Client: What is the starting design, and how does it sit? These are the sequences.

Target, a STAS/SEC14 domain-containing protein from Rhodobacterales: MPTSYSILSDRDLAVVVYEGEISVAERAELIAAVVRHRSFRPDQMHLVDLSAVTGWETALESAVSPGEVRQDWMRQNRQTLCVYYAPTETARALAGVLAKAWEGNPGVVPLVLDDEAEALAILGQTEMRVAELPRAA

Starting antibody Fv: VH: QVQLVESGPGLVQPSQSLSITCTVSGFKLKYFGIHWVRQSPGKGLEWLGVIWNNGNTDYNAAFISRLSITKDNSKSQVFFKMNSLQPNDTAVYYCDRENNGRGNVFYWGQGTLVTVSA VL: DVLMTQSPLSLPVSLGDQASISCRSSQTLVNSNGVTYLEWYLQKPGQSPKLLIYKASIRPYGVPDRFSGSGSGTDFTLKISRVEAEDLGVYYCFQDYSDSYTFGGGTKLEIK

In silico complex, binder last:
């Protein structure tokens, strides 16, 4: 199943859904697509849904590094959230790998949460499930 | 439910120090920054400073010489201390939770009035 | 410090009117990332301020769509398309662009 994304501009929220086994190439292509999207804003909140992840390419662990995300994409004097929804042990382990991208970035707070409603609530969303979020046009 | 409650002395003598405790509930202090703002008739709303989720602080330059903000994540408490108060420091003092770019509610405390006698 | 100047200081209206409140900053609020760091708050009588608009134009969830923010650089406007009684109070602009955040002086929206 393909990894997907939606940018909900009126909610200041980017939603990323990973499925199956995640490769270095697949992640790189997703990031490039998100950054090029006309609705992308550098300091948007992020929801990363890892609930359908079954594994990842071992090389991903070294490919994700501190400073990978451009500092000038995020504001430096106020913080935003990047929430990894990770209900399984596999998803939580991958969240730990992916969160390394934010190390040393004072503008982003990476959170790993195992409850779907809590992950949405901390991002200020009233929906109880990710599938209930509106689709971007 | 998210709450912030300020607890302060009410009355302060000139030249003394002000200490206010902000006690939070409904969220974990280690994930959110806490701002301090005061409101007075003469100066309206003034931002005083912030303690970030990681414990780093930023202060309004006008207050940096006399203001200290610290916290204890395990007690869900943020501590505001300001030295050398004068009558024009009389205001309602608020703590509020950082709105991380968006929220369906921006969470301010109820405020605590601090009067510096003339 | 970034100086934030609001106008008018008082805005008398009739219910149902359109209202427009201005805010000017002493320097640009547009960050190198292209984002404008300007917020609007409403303080109703006896209440703490509440966020209406952030990043100059984005409404948080739950804020009525009759509120809209616009502007860039140093000149900003909050518009209320049809004023309701619950909209009365003091409106503040706020910049979180610089390391030392500042509020405007406020605009009181009140009945004629």
């Amino acid at each position: 199943m393909p990894t997907s994304y939606s940018i909900l501009s009126d909610r200041d929220l980017a939603v990323v859904v990973y499925e199956g086994e995640i490769s270095v190439a697949e992640r790189a292509e997703l990031i490039a697509a998100v950054v090029r999207h006309r609705s992308f804003r550098p300091d948007q909140m992020h929801l990363v849904d890892l609930s359908a992840v079954t594994g990842w390419e071992t090389a991903l662990e070294s490919a994700v590094s501190p400073g990978e995300v451009r500092q000038d994409w995020m504001r430096q004097n106020r913080q935003t959230l990047c929430v990894y929804y990770a209900p399984t042990e596999t998803a939580r382990a991958l969240a730990g790998v992916l969160a390394k991208a934010w190390e040393g970035n004072p503008g982003v707070v990476p959170l790993v949460l195992d409850d779907e409603a809590e992950a949405l609530a901390i991002l200020g969303q009233t929906e109880m499930r990710v599938a209930e979020l509106p689709r971007a046009a | 439910q998210v709450q912030l409650v300020e607890s302060g002395p009410g009355l302060v003598q000139p030249s003394q120090s002000l200490s206010i405790t902000c006690t939070v509930s409904g969220f974990k202090l280690k994930y959110f920054g806490i701002h301090w703002v005061r409101q007075s008739p003469g100066k309206g709303l003034e931002w005083l400073g912030v303690i970030w989720n990681n414990g780093n602080t930023d202060y309004n330059a006008a207050f940096i010489s006399r203001l200290s903000i610290t916290k204890d994540n395990s007690k869900s408490q943020v501590f505001f201390k300001m030295n050398s108060l004068q009558p024009n420091d009389t205001a309602v003092y608020y703590c509020d939770r950082e709105n991380n770019g968006r929220g369906n509610v921006f969470y301010w405390g109820q405020g605590t009035l601090v009067t510096v006698s003339a | 410090d970034v100086l934030m100047t609001q106008s008018p200081l008082s805005l008398p209206v009739s219910l149902g009117d359109q209202a427009s409140i201005s805010c000017r900053s002493s320097q640009t609020l547009v960050n190198s990332n292209g984002v404008t760091y300007l917020e609007w708050y409403l303080q109703k009588p006896g209440q703490s301020p509440k966020l209406l608009i952030y990043k100059a134009s984005i409404r948080p969830y739950g804020v009525p769509d009759r509120f809209s923010g616009s502007g860039s650089g140093t000149d900003f406007t909050l518009k209320i398309s049809r004023v309701e009684a619950e909209d009365l109070g003091v409106y503040y602009c706020f910049q979180d662009y610089s390391d030392s955040y500042t509020f405007g002086g406020g605009t009181k929206l009140e009945i004629k």

Consultant: The structures and binding effects are all predictions, so they may be mistaken. Numbering is sequential along each chain. Antibody residues carry HC (heavy) or LC (light), and unlabelled residues belong to the target.

Both chains meet the target loop from R75 to Q79, where HC E98, LC E39 and LC D96 form salt bridges with R78. HC Y31 and HC F32 cover L111 and I122, while LC K55 pairs with D12 and D43.

Client: What do HC N99Y, LC N33F and LC Y101L do?

Consultant: HC N99 makes a backbone hydrogen bond to R78, LC N33 touches P42 and W73, and LC Y101 touches N77 and bonds to its backbone. With the mutations, computed binding goes up, making this the parent sequence. LC F33 spreads across F40, P42 and W73 and adds a backbone bond to R41. HC Y99 lies against R78, and LC L101 against N77. A ring plausibly suits the nonpolar patch around P42, though the three mutations share the credit.

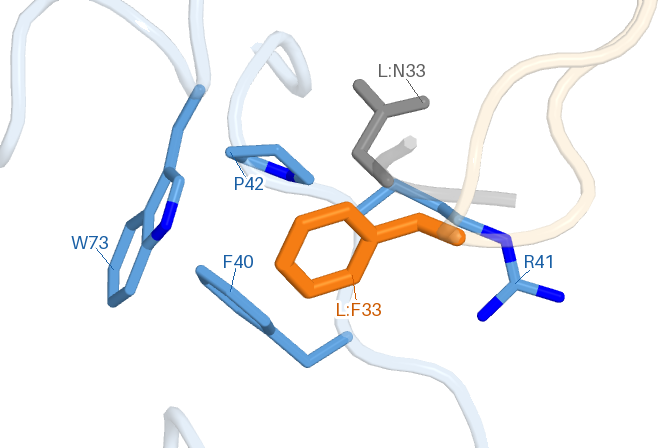
LC N33F near F40, R41, P42 and W73, with the old binder overlaid on the new pose, the old side chain gray, the new orange and target residues blue. Only one of the repeated predictions is pictured each time, with dashes for its possible hydrogen bonds; the text goes by what most predictions agree on, which may be fewer bonds.

Client: How about HC N53H with LC I58L?

Consultant: In the parent sequence, HC N53 rests on V109 and LC I58 on D12. Computed binding goes up here, and both mutations are kept. Those contacts persist, and HC H53 hydrogen-bonds to Q79. That bond may help, but its effect cannot be separated from the leucine's.

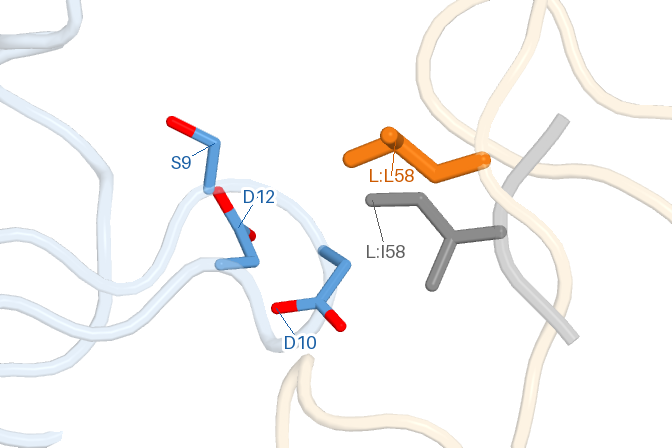
LC I58L beside S9, D10 and D12.

Client: And HC F32I, HC E98R and LC Y54D?

Consultant: HC F32 covers L81 and I122, HC E98 pairs with R78, and LC Y54 touches D12. The trio makes computed binding go down, so the parent sequence stands. HC I32 reaches only I122. Although LC D54 forms a salt bridge with R78, HC R98 puts a positive charge against that arginine, a likely cost.

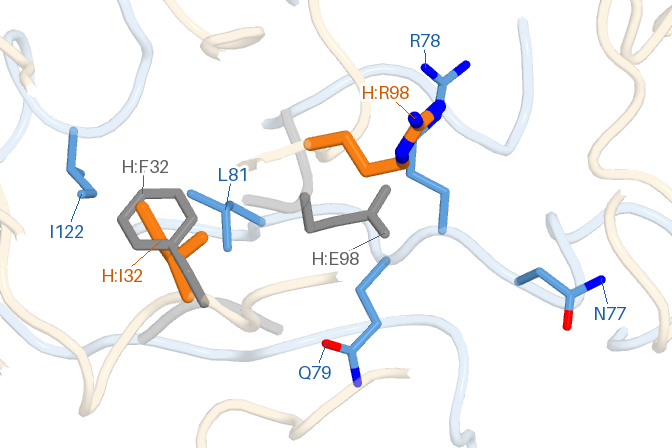
HC F32I and HC E98R with N77, R78, Q79, L81 and I122.

Client: What happens with HC N100D, HC R102K and LC K55D?

Consultant: HC N100 and HC R102 bond to the backbone of I122 and G124 respectively, and LC K55 bridges D12 and D43. Computed binding goes down sharply, and all three are dropped. HC D100 has no stable contact, HC K102 only grazes D10 and R11, and LC D55 pairs with R41 instead. Losing the backbone bonds and reversing a charge beside two aspartates probably both hurt.

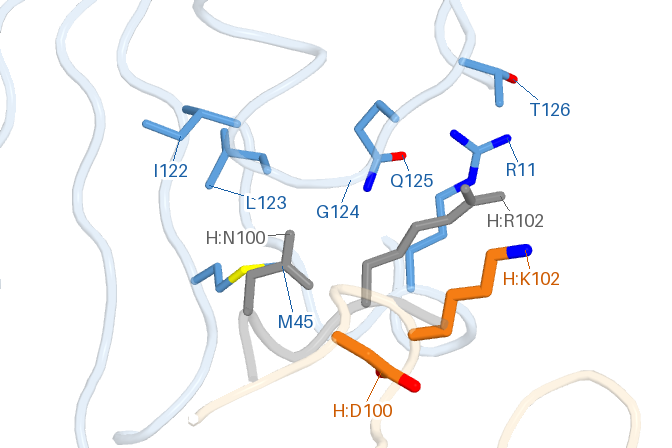
HC R102K and HC N100D near R11, M45 and the stretch from I122 to T126.

Client: What about HC G103S, HC N104D and LC D96S?

Consultant: HC G103 makes no lasting contact, HC N104 brushes G124, and LC D96 forms salt bridges with R75 and R78. For this candidate computed binding goes up, and it becomes the parent sequence. Neither new HC residue holds the target. LC S96 gives up both bridges and makes a backbone bond to N77, while HC H35 and LC Y41 gain hydrogen bonds to R78. Perhaps R78, still paired with two glutamates, settles better without a third acid.

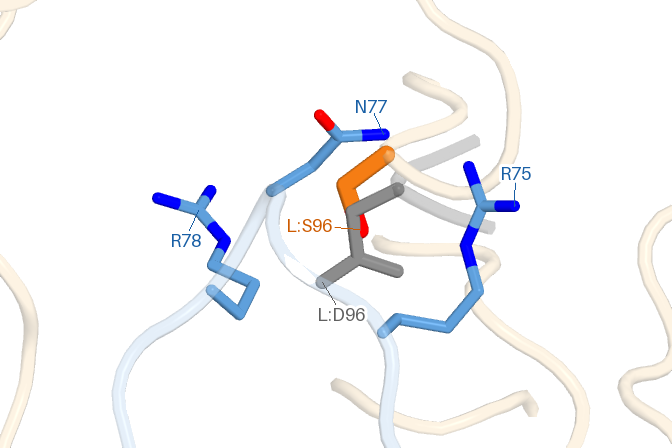
LC D96S with R75, N77 and R78.

Client: Suppose LC S32Y comes with LC S96Q?

Consultant: LC S32 bonds to the backbone of D72, and LC S96 has that link to N77. Computed binding goes down a long way, so both serines stay. LC Y32 finds no steady partner. LC Q96 keeps the N77 link and reaches R78, but HC H35 and HC Y99 lose that arginine. The longer side chain may crowd it, and the lost D72 bond may add to the cost.

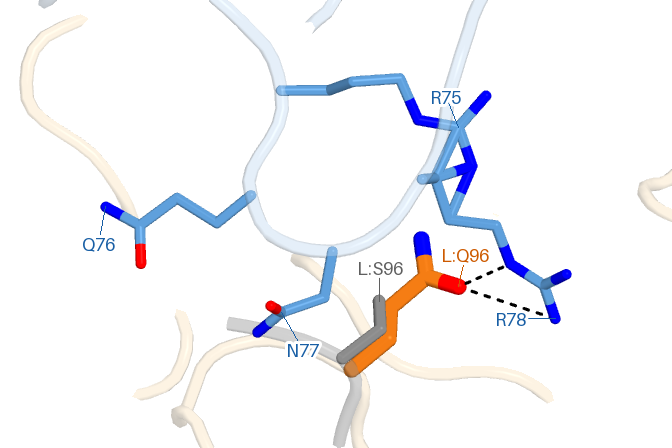
LC S96Q alongside R75, Q76, N77 and R78.

Client: How do HC F32R and LC F33I fare?

Consultant: HC F32 sits on L81 and I122, and LC F33 spans F40, R41, P42 and W73. Replacing both sends computed binding steeply down, and neither mutation is kept. LC I33 retains only P42 and W73. HC R32 bonds to the backbone of I122 but brings a charge to nonpolar L81, which is probably unfavorable.

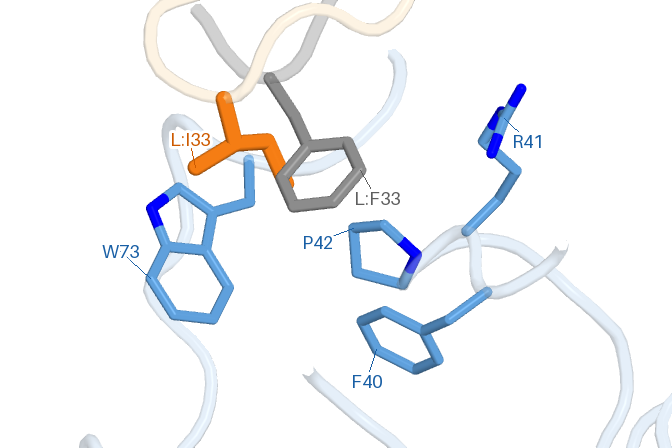
LC F33I against F40, R41, P42 and W73.

Client: And LC F33N with LC L58F?

Consultant: LC F33 covers that same patch, and LC L58 touches D12. Computed binding holds about level, leaving the parent sequence in place. LC N33 touches P42 and bonds to the backbone of D72, while LC F58 extends over D10, R11 and D12. Either the new contacts offset the lost packing, or the ring at LC 33 matters less than its contacts suggest.

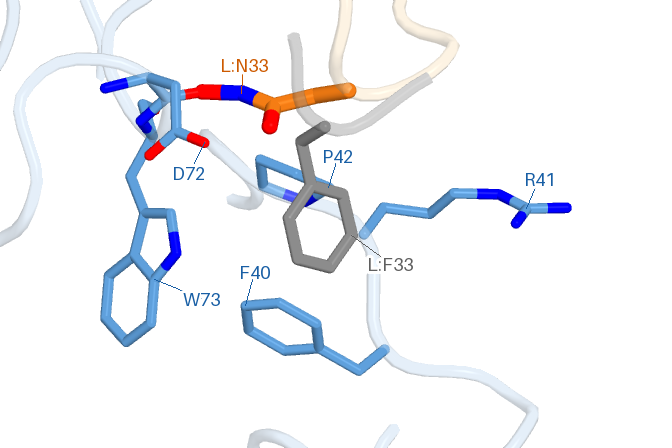
LC F33N with F40, R41, P42, D72 and W73.

Client: What comes of HC E98S and LC Y97F?

Consultant: HC E98 pairs with R78 and bonds to the backbone of Q79, while LC Y97 makes a backbone bond to N77. Down goes computed binding, by a wide margin, and the pair is discarded. HC S98 loses its hold, and LC F97 hardly reaches N77. The likelier cause is the serine, which is short and uncharged.

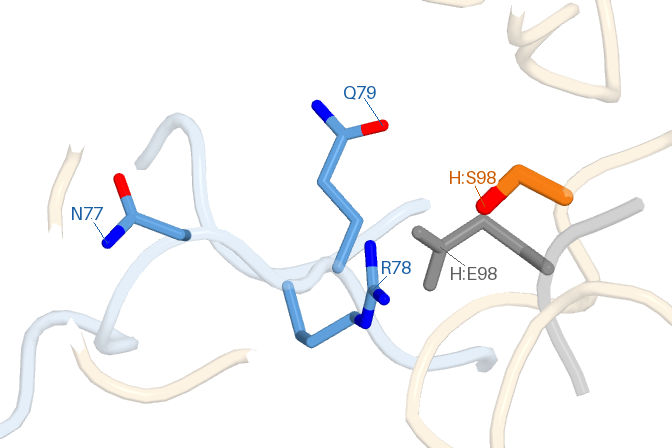
HC E98S near N77, R78 and Q79.

Client: What about LC A56V and LC F94L?

Consultant: LC A56 has no stable target contact, and LC F94 only skims R78. Computed binding goes up, and both join the parent sequence. LC V56 is still out of contact, and LC L94 still skims R78. LC Y37 gains packing against D43, but two backbone bonds to N77 vanish. The contacts do not explain this result.

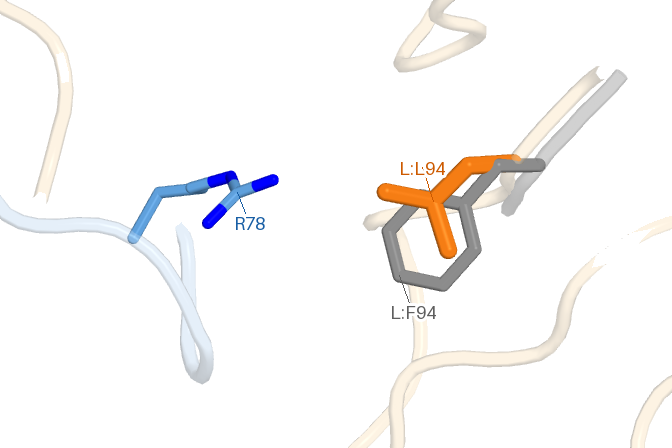
LC F94L beside R78.

Client: How about HC F32P, HC E98T and LC S32R?

Consultant: HC F32 rests on L81, HC E98 holds R78 and Q79, and LC S32 hydrogen-bonds to D72. Computed binding goes down heavily, so none carries forward. The pose shifts, HC P32 leaves L81, and HC T98 touches R78 without a salt bridge. LC R32 pairs with D72 but sits near positively charged R70. One new bridge apparently cannot cover these costs.

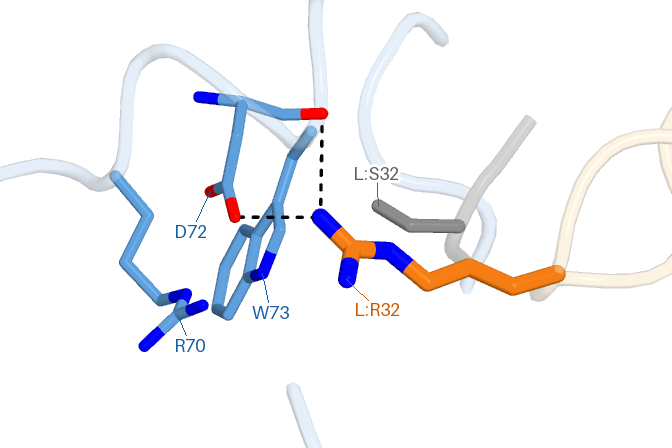
LC S32R with R70, D72 and W73.

Client: And HC E98P, HC Y99H and LC D99S?

Consultant: Beside the HC E98 salt bridge, HC Y99 lies on R78 and bonds to R75. LC D99 has a backbone bond to N77. This candidate's computed binding goes down, and the parent sequence is unchanged. HC P98 touches only Q79, HC H99 loses steady contact, and LC S99 just brushes Q76 and N77. A looser grip on this loop is the probable reason.

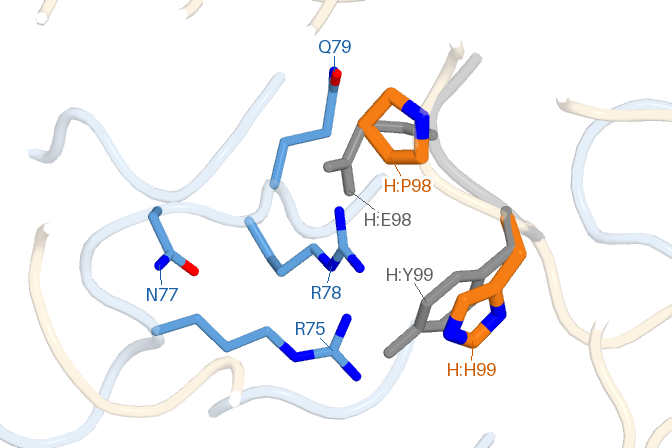
HC E98P and HC Y99H by R75, N77, R78 and Q79.

Client: What do HC H53R and LC E39I do?

Consultant: HC H53 leans on V109, and LC E39 supplies the other salt bridge to R78. With both replaced, computed binding goes far down, and they are set aside. HC R53 keeps V109 and bonds to Q79, but LC I39 has no lasting contact and the pose moves. Removing a countercharge from R78 is a plausible cause, though the added arginine may contribute.

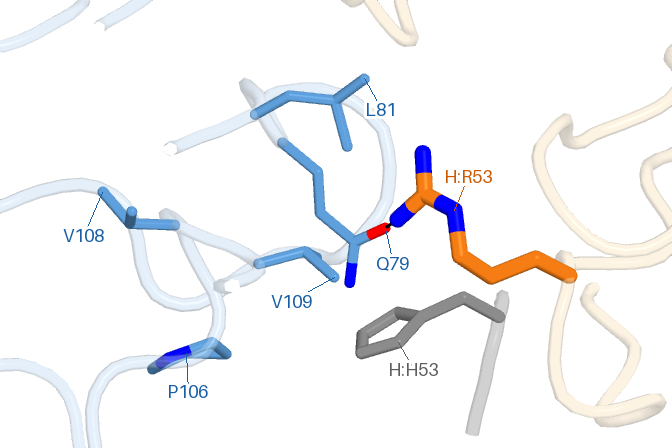
HC H53R among Q79, L81, P106, V108 and V109.

Client: What about HC W52D, LC V35N and LC L101P?

Consultant: HC W52 lies along N77, R78 and Q79, LC V35 touches R41, and LC L101 touches N77. Computed binding goes down drastically, and the parent sequence remains. No reliable pose emerges, so new contacts cannot be described. Losing the broad tryptophan surface may matter, as may proline's constraint on the backbone.

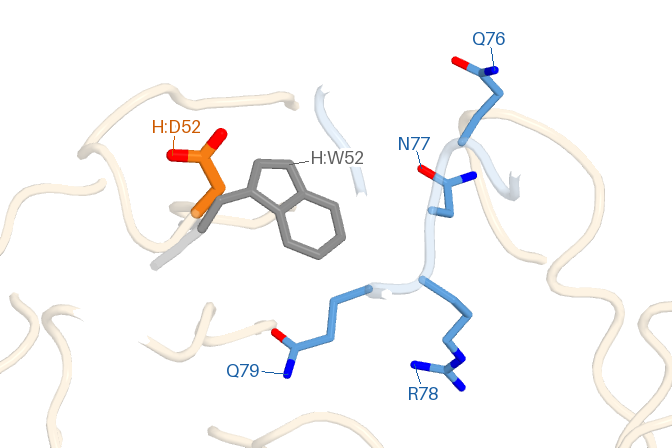
HC W52D near Q76, N77, R78 and Q79, with the variant overlaid on the earlier design's pose.

Client: Which design comes out best overall?

Consultant: The parent sequence that took in LC A56V and LC F94L. It also carries HC N53H, HC N99Y, HC G103S, HC N104D, LC N33F, LC I58L, LC D96S and LC Y101L. Its computed binding is far above the start's, and its interface is predicted with confidence.

Final sequence: VH: QVQLVESGPGLVQPSQSLSITCTVSGFKLKYFGIHWVRQSPGKGLEWLGVIWHNGNTDYNAAFISRLSITKDNSKSQVFFKMNSLQPNDTAVYYCDREYNGRSDVFYWGQGTLVTVSA VL: DVLMTQSPLSLPVSLGDQASISCRSSQTLVNSFGVTYLEWYLQKPGQSPKLLIYKVSLRPYGVPDRFSGSGSGTDFTLKISRVEAEDLGVYYCLQSYSDSLTFGGGTKLEIK

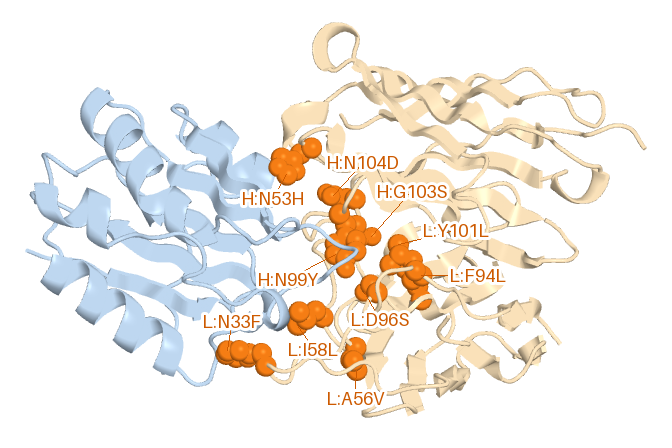
The whole final complex, with the target pale blue, the binder pale orange and side chains that differ from the start as orange spheres.

Client: So what does this target want from a binder?

Consultant: The predictions favor a firm hold on the loop from R75 to Q79, though no mutation appears alone, so each preference is an inference. R78 suits glutamates at HC 98 and LC 39, aromatics at HC 52 and HC 99, and a small neutral residue at LC 96. Around that center, they favor a nonpolar ring at HC 32 for L81, lysine at LC 55 for D12 and D43, serine at LC 32 for D72, and asparagine at HC 100 for the I122 backbone. Phenylalanine at LC 33 fits the patch around P42 but seems replaceable.

They argue against removing either glutamate, crowding R78, placing a charge on L81, or turning LC 55 acidic. Extra salt bridges are no guarantee, since several candidates gain one while computed binding goes down.